# Fitting a nanobody to a carrier domain

A lone glutamate sits among the arginines of one helix in the target, Carrier domain-containing protein. That helix and its neighbours offer a nanobody binder a mix of charged and hydrophobic surfaces. Every structure here is computed, and every outcome reflects a modelled interface rather than a measurement.

Target sequence: MSVKSARPRPAEQTRTGDPVTENRAAVCKAAYERPADELEEQVACVIAEVLDVDLVGRRDSFYDFGGTSLAAIRICARIERRLGLRVDPAWLLEHDELADFAEQIRLGAA

Starting nanobody: QVQLVESGGGLVQPGGSLRLSCAASGFTFSDAFLTWVRQAPGKGPEWIADIYGDETFYRDDSTKGRFTISRDNAKNTLYLQMTSLKPEDTALYYCTARDLSGGSWSNAPDYRGPGTQVTVSS

Predicted starting complex, target first:
């Protein structure tokens, strides 16, 4: 079967078609677990924004929502701007669960 | 010496259009992660859009469909085309650039321009 890979969204001078926010339950089979603290909540919000999902649980994997290295860069850029913390996309790529990524951020901030 | 200089702001009536420019020098523009950010008085910074290579990404909110990010590598210039402007778009608009030519995010220099004021008022 020959399937041409489509670009998720081309670079544009004008806006056409917007991404549709996915319901978490359609993507993840595990029960939702609420973020444990303010850092996890803020990081979850950024991940949800970048990956176009309605919410992200503390045990949810970045990759299950279609996370890519470019998405990790976008997430880290927003976390730095919003929270004033220095983060590295490699931490998210290596520690793909929300809680584990947030712990890497805490360790980097120490 | 690295510079990011925004221009194209000003006073505009609701429903108007502006094109903001961010002229860059002193780093490898083509390998940079480029962002437009705005900050209204009394509010925190609000990311609007970013572009890396030819991949664009927009904030999914009230600016959606009205703002377009683009770049011209030959002119080392980042653009933000704004249409259907509203009073709530009033803010200082600035660009940022993270130079990824060195291959590492953690060590990549992150530059910010002084911004250009956009005021939408009747």
């Amino acid at each position: 079967m020959s399937v041409k890979s489509a670009r998720p969204r081309p670079a544009e001078q004008t806006r056409t078609g917007d991404p549709v926010t996915e319901n978490r339950a359609a993507v993840c089979k595990a029960a939702y677990e609420r973020p444990a603290d303010e850092l996890e909540e803020q990081v979850a919000c950024v991940i949800a924004e970048v990956l176009d999902v309605d919410l992200v649980g503390r045990r949810d994997s970045f990759y299950d929502f279609g996370g890519t290295s470019l998405a990790a860069i976008r997430i880290c850029a927003r976390i730095e701007r919003r929270l004033g913390l220095r983060v590295d996309p490699a931490w998210l790529l290596e520690h793909d669960e929300l809680a584990d990524f947030a712990e890497q951020i805490r360790l980097g901030a120490a | 010496q690295v510079q990011l200089v925004e221009s194209g702001g000003g006073l505009v009536q609701p429903g108007g259009s502006l094109r903001l420019s961010c002229a860059a020098s002193g780093f490898t523009f083509s390998d940079a992660f480029l962002t437009w950010v705005r900050q209204a008085p009394g509010k925190g910074p609000e990311w609007i859009a970013d572009i890396y290579g030819d991949e664009t990404f927009y904030r999914d909110d009230s600016t959606k469909g009205r703002f377009t990010i683009s770049r011209d590598n030959a002119k080392n210039t980042l653009y933000l085309q704004m249409t259907s402007l509203k009073p709530e778009d009033t803010a200082l608009y600035y660009c940022t650039a993270r130079d990824l030519s060195g291959g590492s995010w953690s060590n990549a220099p992150d530059y910010r321009g002084p911004g250009t004021q956009v005021t939408v008022s009747s």

Residues are numbered sequentially along each chain, not by an antibody scheme. Each step makes one change to the running best, initially the starting nanobody.

## Step 1: A108E

Problem. The binder's A108, in CDR3, has no consistent contact with the target. What does a negative charge do here?

Solution. Predicted binding is essentially unchanged, so alanine stays. The glutamate only grazes the target's R86, probably too lightly to matter.

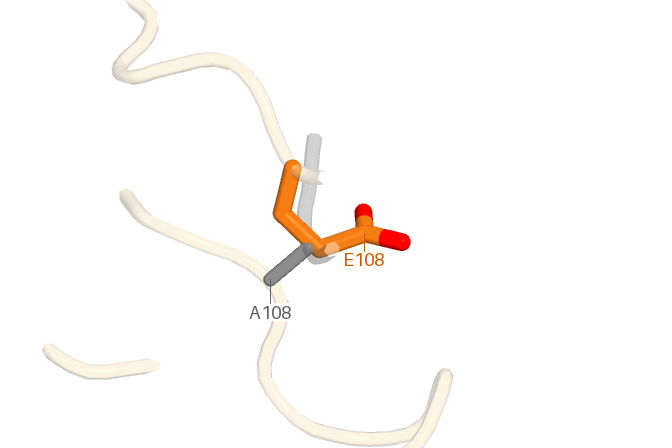
A108E, with the old side chain gray and the new one orange; target residues, blue in close-ups, are too distant to appear here. These views use one predicted model apiece and draw its polar contacts as dashes; the text goes by what most predictions agree on, which may be fewer bonds.

## Step 2: F33M

Problem. In CDR1, F33 rests against the target's I73, R74 and A77. How does a flexible methionine compare?

Solution. The two perform about equally in silico, and F33 remains. The variant has no reliable pose, though methionine may supply similar hydrophobic bulk.

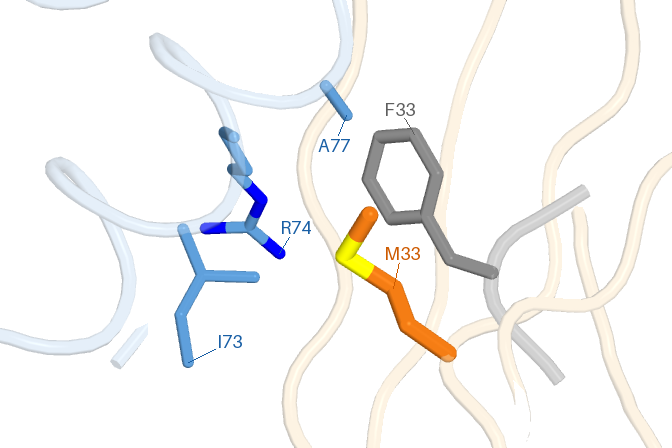
F33M beside target residues I73, R74 and A77.

## Step 3: E55R

Problem. E55, in CDR2, touches the target's L70, and its backbone hydrogen-bonds to R74. What follows from reversing its charge?

Solution. The change is predicted to destabilize the complex and is dropped. Its contacts are uncertain, but an arginine-rich surface plausibly repels another arginine.

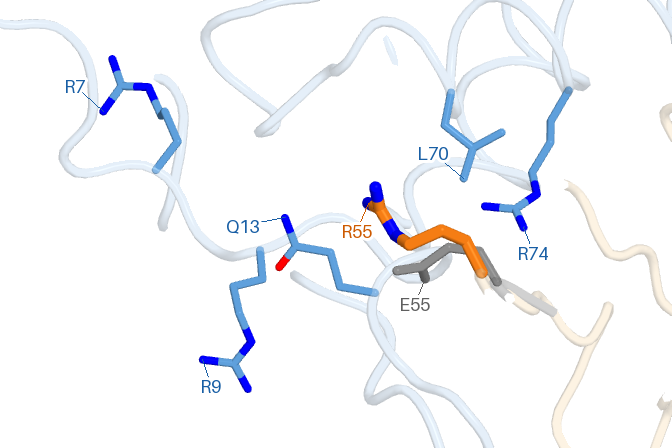
E55R with target residues R7, R9, Q13, L70 and R74.

## Step 4: D50N

Problem. D50, in CDR2, lies against the target's R74 and forms salt bridges with R74 and R78. What happens with asparagine, similar in shape but neutral?

Solution. The variant is expected to be a weaker binder, so D50 stays. No dependable pose emerges, but losing the charge that pairs with those arginines is the likely cost.

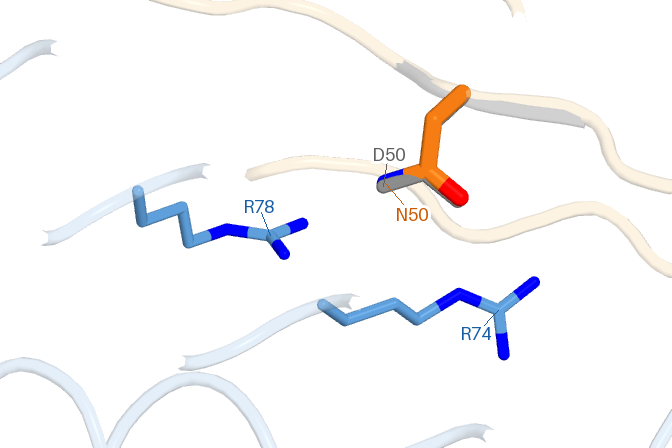
D50N laid onto the earlier design's pose, with target residues R74 and R78.

## Step 5: Y58S

Problem. Y58, in CDR2, leans on R15 in a target loop. Does shrinking it to serine matter?

Solution. Predicted stability stays about level, and the running best is unchanged. The pose shifts and serine finds no lasting partner, suggesting that the R15 contact contributes little.

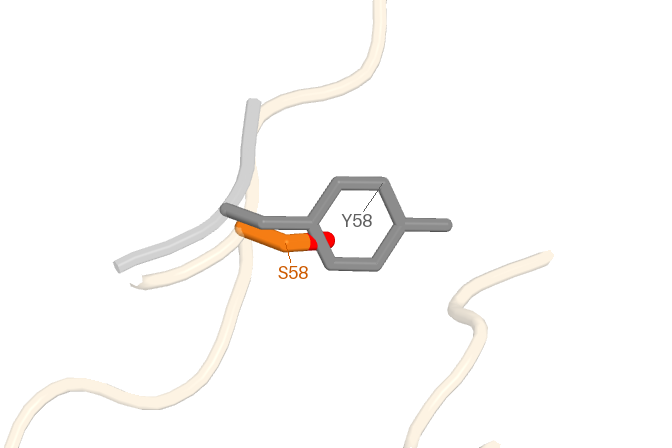
Y58S, with the old binder laid onto the new pose and no target residue near enough to draw.

## Step 6: D50L

Problem. The binder's D50 still pairs with the target's R74 and R78. How does hydrophobic leucine fare in its place?

Solution. It underperforms in silico and is set aside. Its placement is unclear, but leucine and asparagine both remove the negative charge, which points to charge as the useful feature.

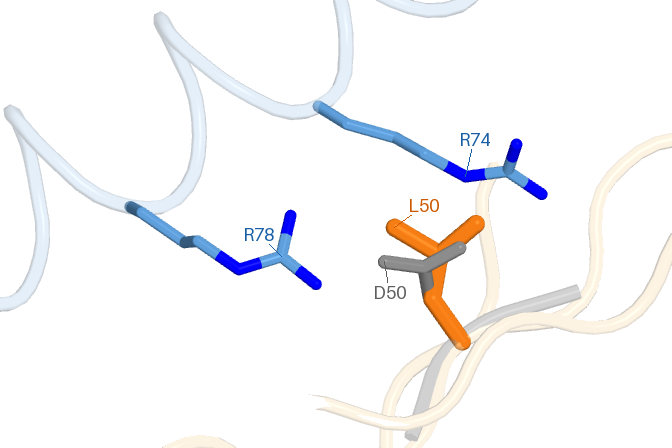
D50L laid onto the earlier design's pose, beside target residues R74 and R78.

## Step 7: R98L

Problem. R98, in CDR3, forms a salt bridge with the target's E80, the helix's lone glutamate, but also lies near the positive R86. What is the net effect of an uncharged leucine?

Solution. Weaker binding is expected, and R98 is retained. The pose is unresolved; presumably losing the salt bridge outweighs any relief from repulsion.

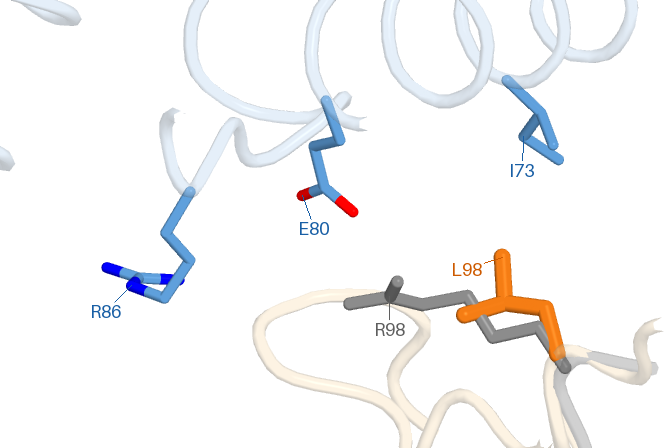
R98L with target residues I73, E80 and R86.

## Step 8: R98K

Problem. Lysine offers the charge of the binder's R98 on a shorter side chain. How does it do beside the target's E80 and R86?

Solution. It roughly matches arginine in silico, so R98 stays. Lysine's contacts cannot be assigned with confidence, but the contrast with leucine suggests that positive charge matters more than exact shape.

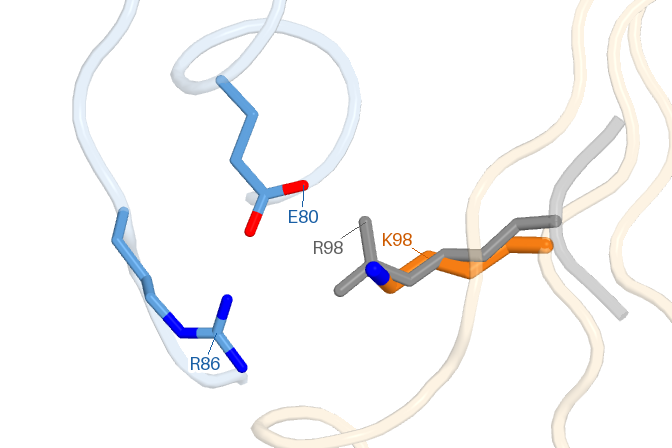
R98K with target residues E80 and R86.

## Step 9: S106Y

Problem. S106, in CDR3, hydrogen-bonds to the target's D88 and, through its own backbone, to R86. What does a bulky tyrosine do here?

Solution. S106Y is predicted to stabilize the complex greatly and gives the new running best. Tyrosine lies against the target's R86, D88 and W91. As the pose shifts, the binder's W47 meets target A77, while its W105 leaves target C76. The ring probably covers surface that serine is too small to reach.

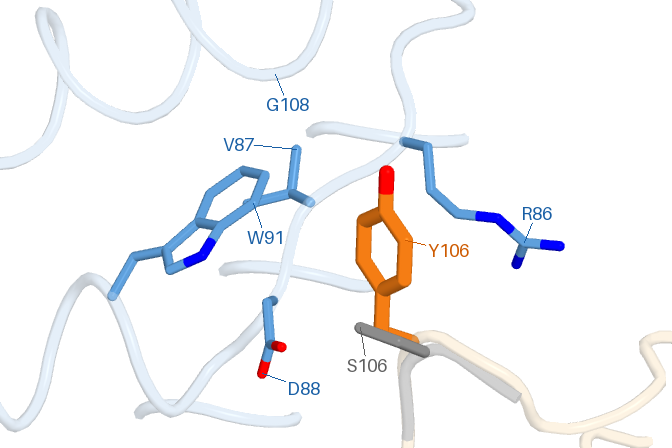
S106Y among target residues R86, V87, D88, W91 and G108.

## Step 10: W105I

Problem. W105, in CDR3, nestles against the target's I73, A77, E80 and P89, with hydrogen bonds to E80 and the V87 backbone. How does isoleucine compare?

Solution. The variant is expected to be a far weaker binder and is discarded. It yields no trustworthy pose, but isoleucine lacks both the broad ring and its hydrogen-bond donor, and either loss could matter.

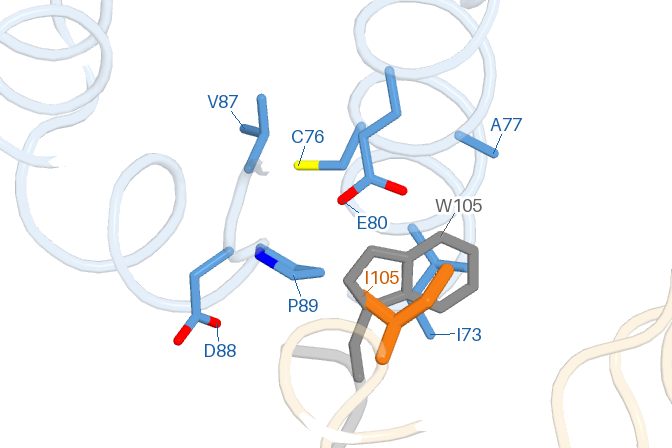
W105I laid onto the earlier design's pose, with target residues including I73, A77, E80, V87 and P89.

## Step 11: F57D

Problem. F57, in CDR2, touches the target's V50 and R74. What comes of trading its ring for a small acid?

Solution. F57D outperforms the running best in silico and is carried forward. Aspartate still touches R74 and forms salt bridges with R74 and R78, a likely source of the gain. Elsewhere, the binder's D50 pairs with target R81 and its Y52 reaches I73, while its F33 loses R74 and its W47 loses A77 and R78.

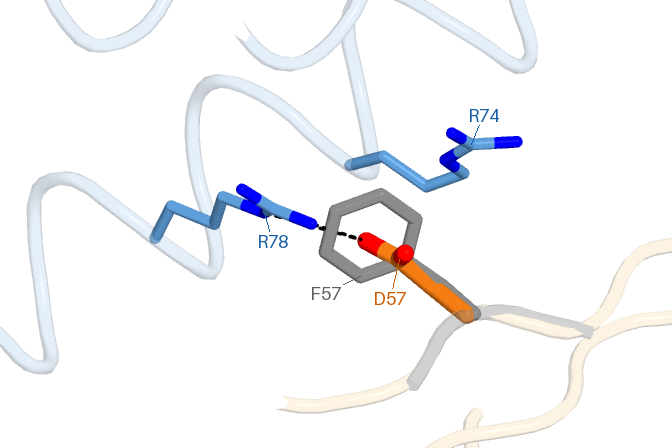
F57D, with the old binder laid onto the new pose, near target residues R74 and R78.

## Step 12: D57W

Problem. The binder's D57 now makes salt bridges with the target's R74 and R78. What happens with a large, neutral tryptophan?

Solution. A stronger binder is expected, and it becomes the running best. Tryptophan gives up the salt bridges but spans the target's L70 and R74. The binder's T35 gains a hydrogen bond to target R81, and its Y52 loses I73. Covering both the leucine and the arginine seems worth more here than pairing charges.

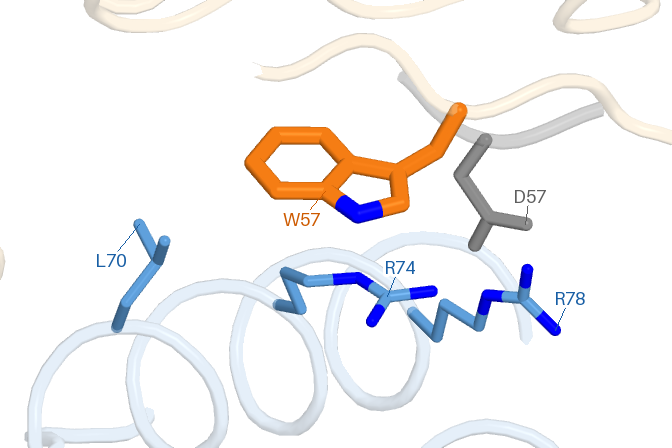
D57W with target residues L70, R74 and R78.

## Step 13: Y52V

Problem. Y52, in CDR2, sits against the target's L70. How does the smaller valine serve?

Solution. It underperforms by a wide margin in silico, so Y52 stays. Valine still touches L70, so that contact alone does not explain the result. The pose shifts: the binder's T35 and D50 lose their bonds to target R81, and its Y106 leaves V87. New contacts with target R74 and A77 apparently fail to compensate. Tyrosine's bulk may help set the binder's orientation.

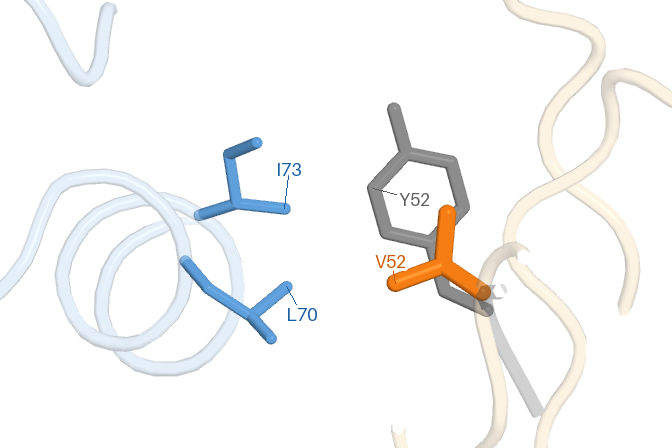
Y52V with target residues L70 and I73.

## Step 14: W57T

Problem. The binder's W57 covers the target's L70 and R74. What does a small, polar threonine do instead?

Solution. The change is predicted to destabilize the complex severely, and W57 remains. Threonine touches and hydrogen-bonds to R74 but misses L70. In the shifted pose, the binder's D50 pairs with R74 instead of R81, and its T35 loses R81 too, although its F33 and V37 gain contacts. As in step 12, reaching L70 goes with the preferred arrangement and may help hold it.

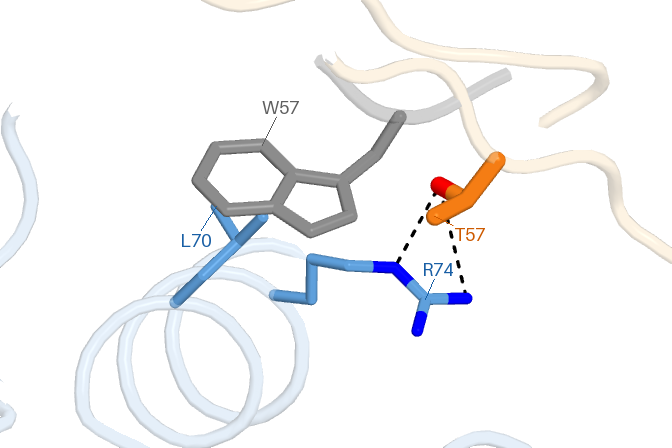
W57T with target residues L70 and R74.

## Step 15: W105V

Problem. The binder's W105 still contacts the target's I73, A77, E80 and P89, hydrogen-bonding to E80 and the V87 backbone. How does valine fare in the current design?

Solution. Much weaker binding is expected, so tryptophan is kept. The binder adopts a different pose, in which valine touches only I73 and P89. Together with W105I, this suggests that hydrophobicity alone cannot replace tryptophan's size and hydrogen bonding.

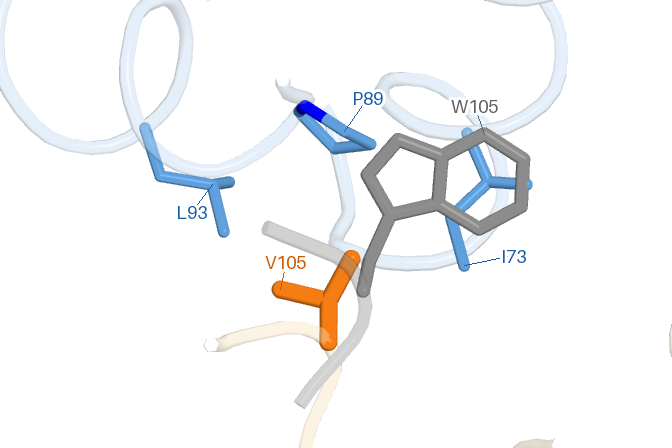
W105V, with the old binder laid onto the new pose, near target residues I73, P89 and L93.

## Step 16: F33D

Problem. The binder's F33 now rests on the target's I73 and A77. What does aspartate do on this part of the arginine-rich helix?

Solution. F33D underperforms heavily in silico and is not kept. Its pose is uncertain, but placing a charge against nonpolar side chains is probably costly. That fits the earlier tolerance of hydrophobic methionine.

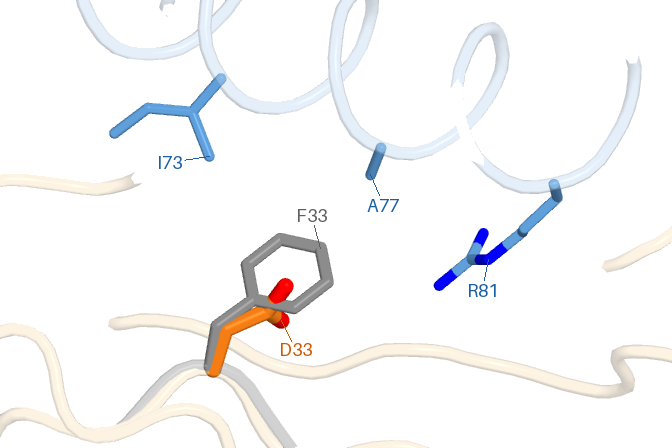
F33D laid onto the earlier design's pose, with target residues I73, A77 and R81.

## The resulting design

The best design in the series comes from step 12 and differs from the start by F57W and S106Y. It is expected to be a far stronger binder than the starting nanobody, and its interface is predicted with confidence.

Final sequence: QVQLVESGGGLVQPGGSLRLSCAASGFTFSDAFLTWVRQAPGKGPEWIADIYGDETWYRDDSTKGRFTISRDNAKNTLYLQMTSLKPEDTALYYCTARDLSGGSWYNAPDYRGPGTQVTVSS

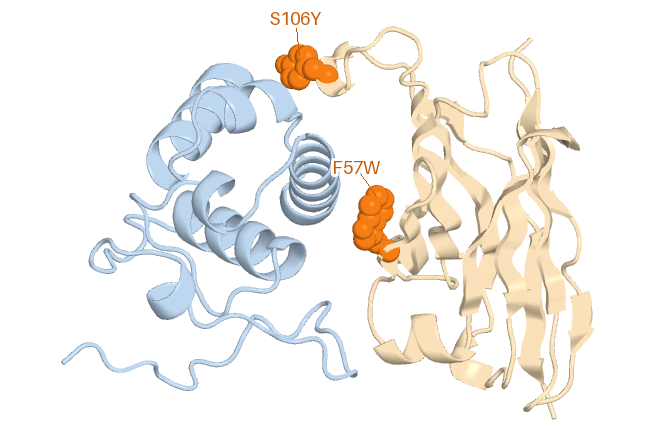
The whole final complex, with the target pale blue, the binder pale orange, and the side chains from F57W and S106Y as orange spheres.

## What this target wants from a binder

The predictions favor large aromatic side chains across the site. In CDR3, W105 covers the target's I73, A77 and P89 and hydrogen-bonds to E80 and the V87 backbone, while the binder's Y106 lies over R86, V87, D88 and W91. In CDR2, Y52 and W57 share the target's L70, with W57 extending to R74. At binder position 57, aspartate is preferred to phenylalanine, and tryptophan to aspartate. Position 33 suits a hydrophobic residue facing the target's I73 and A77.

Charge is favored where it has a partner: an acid at binder position 50, paired with target R81 in the final model, and arginine or lysine at position 98, near target E80. The predictions argue against neutralizing either, putting arginine at 55 or aspartate at 33, and replacing the rings at 52, 57 or 105 with small, uncharged, branched side chains.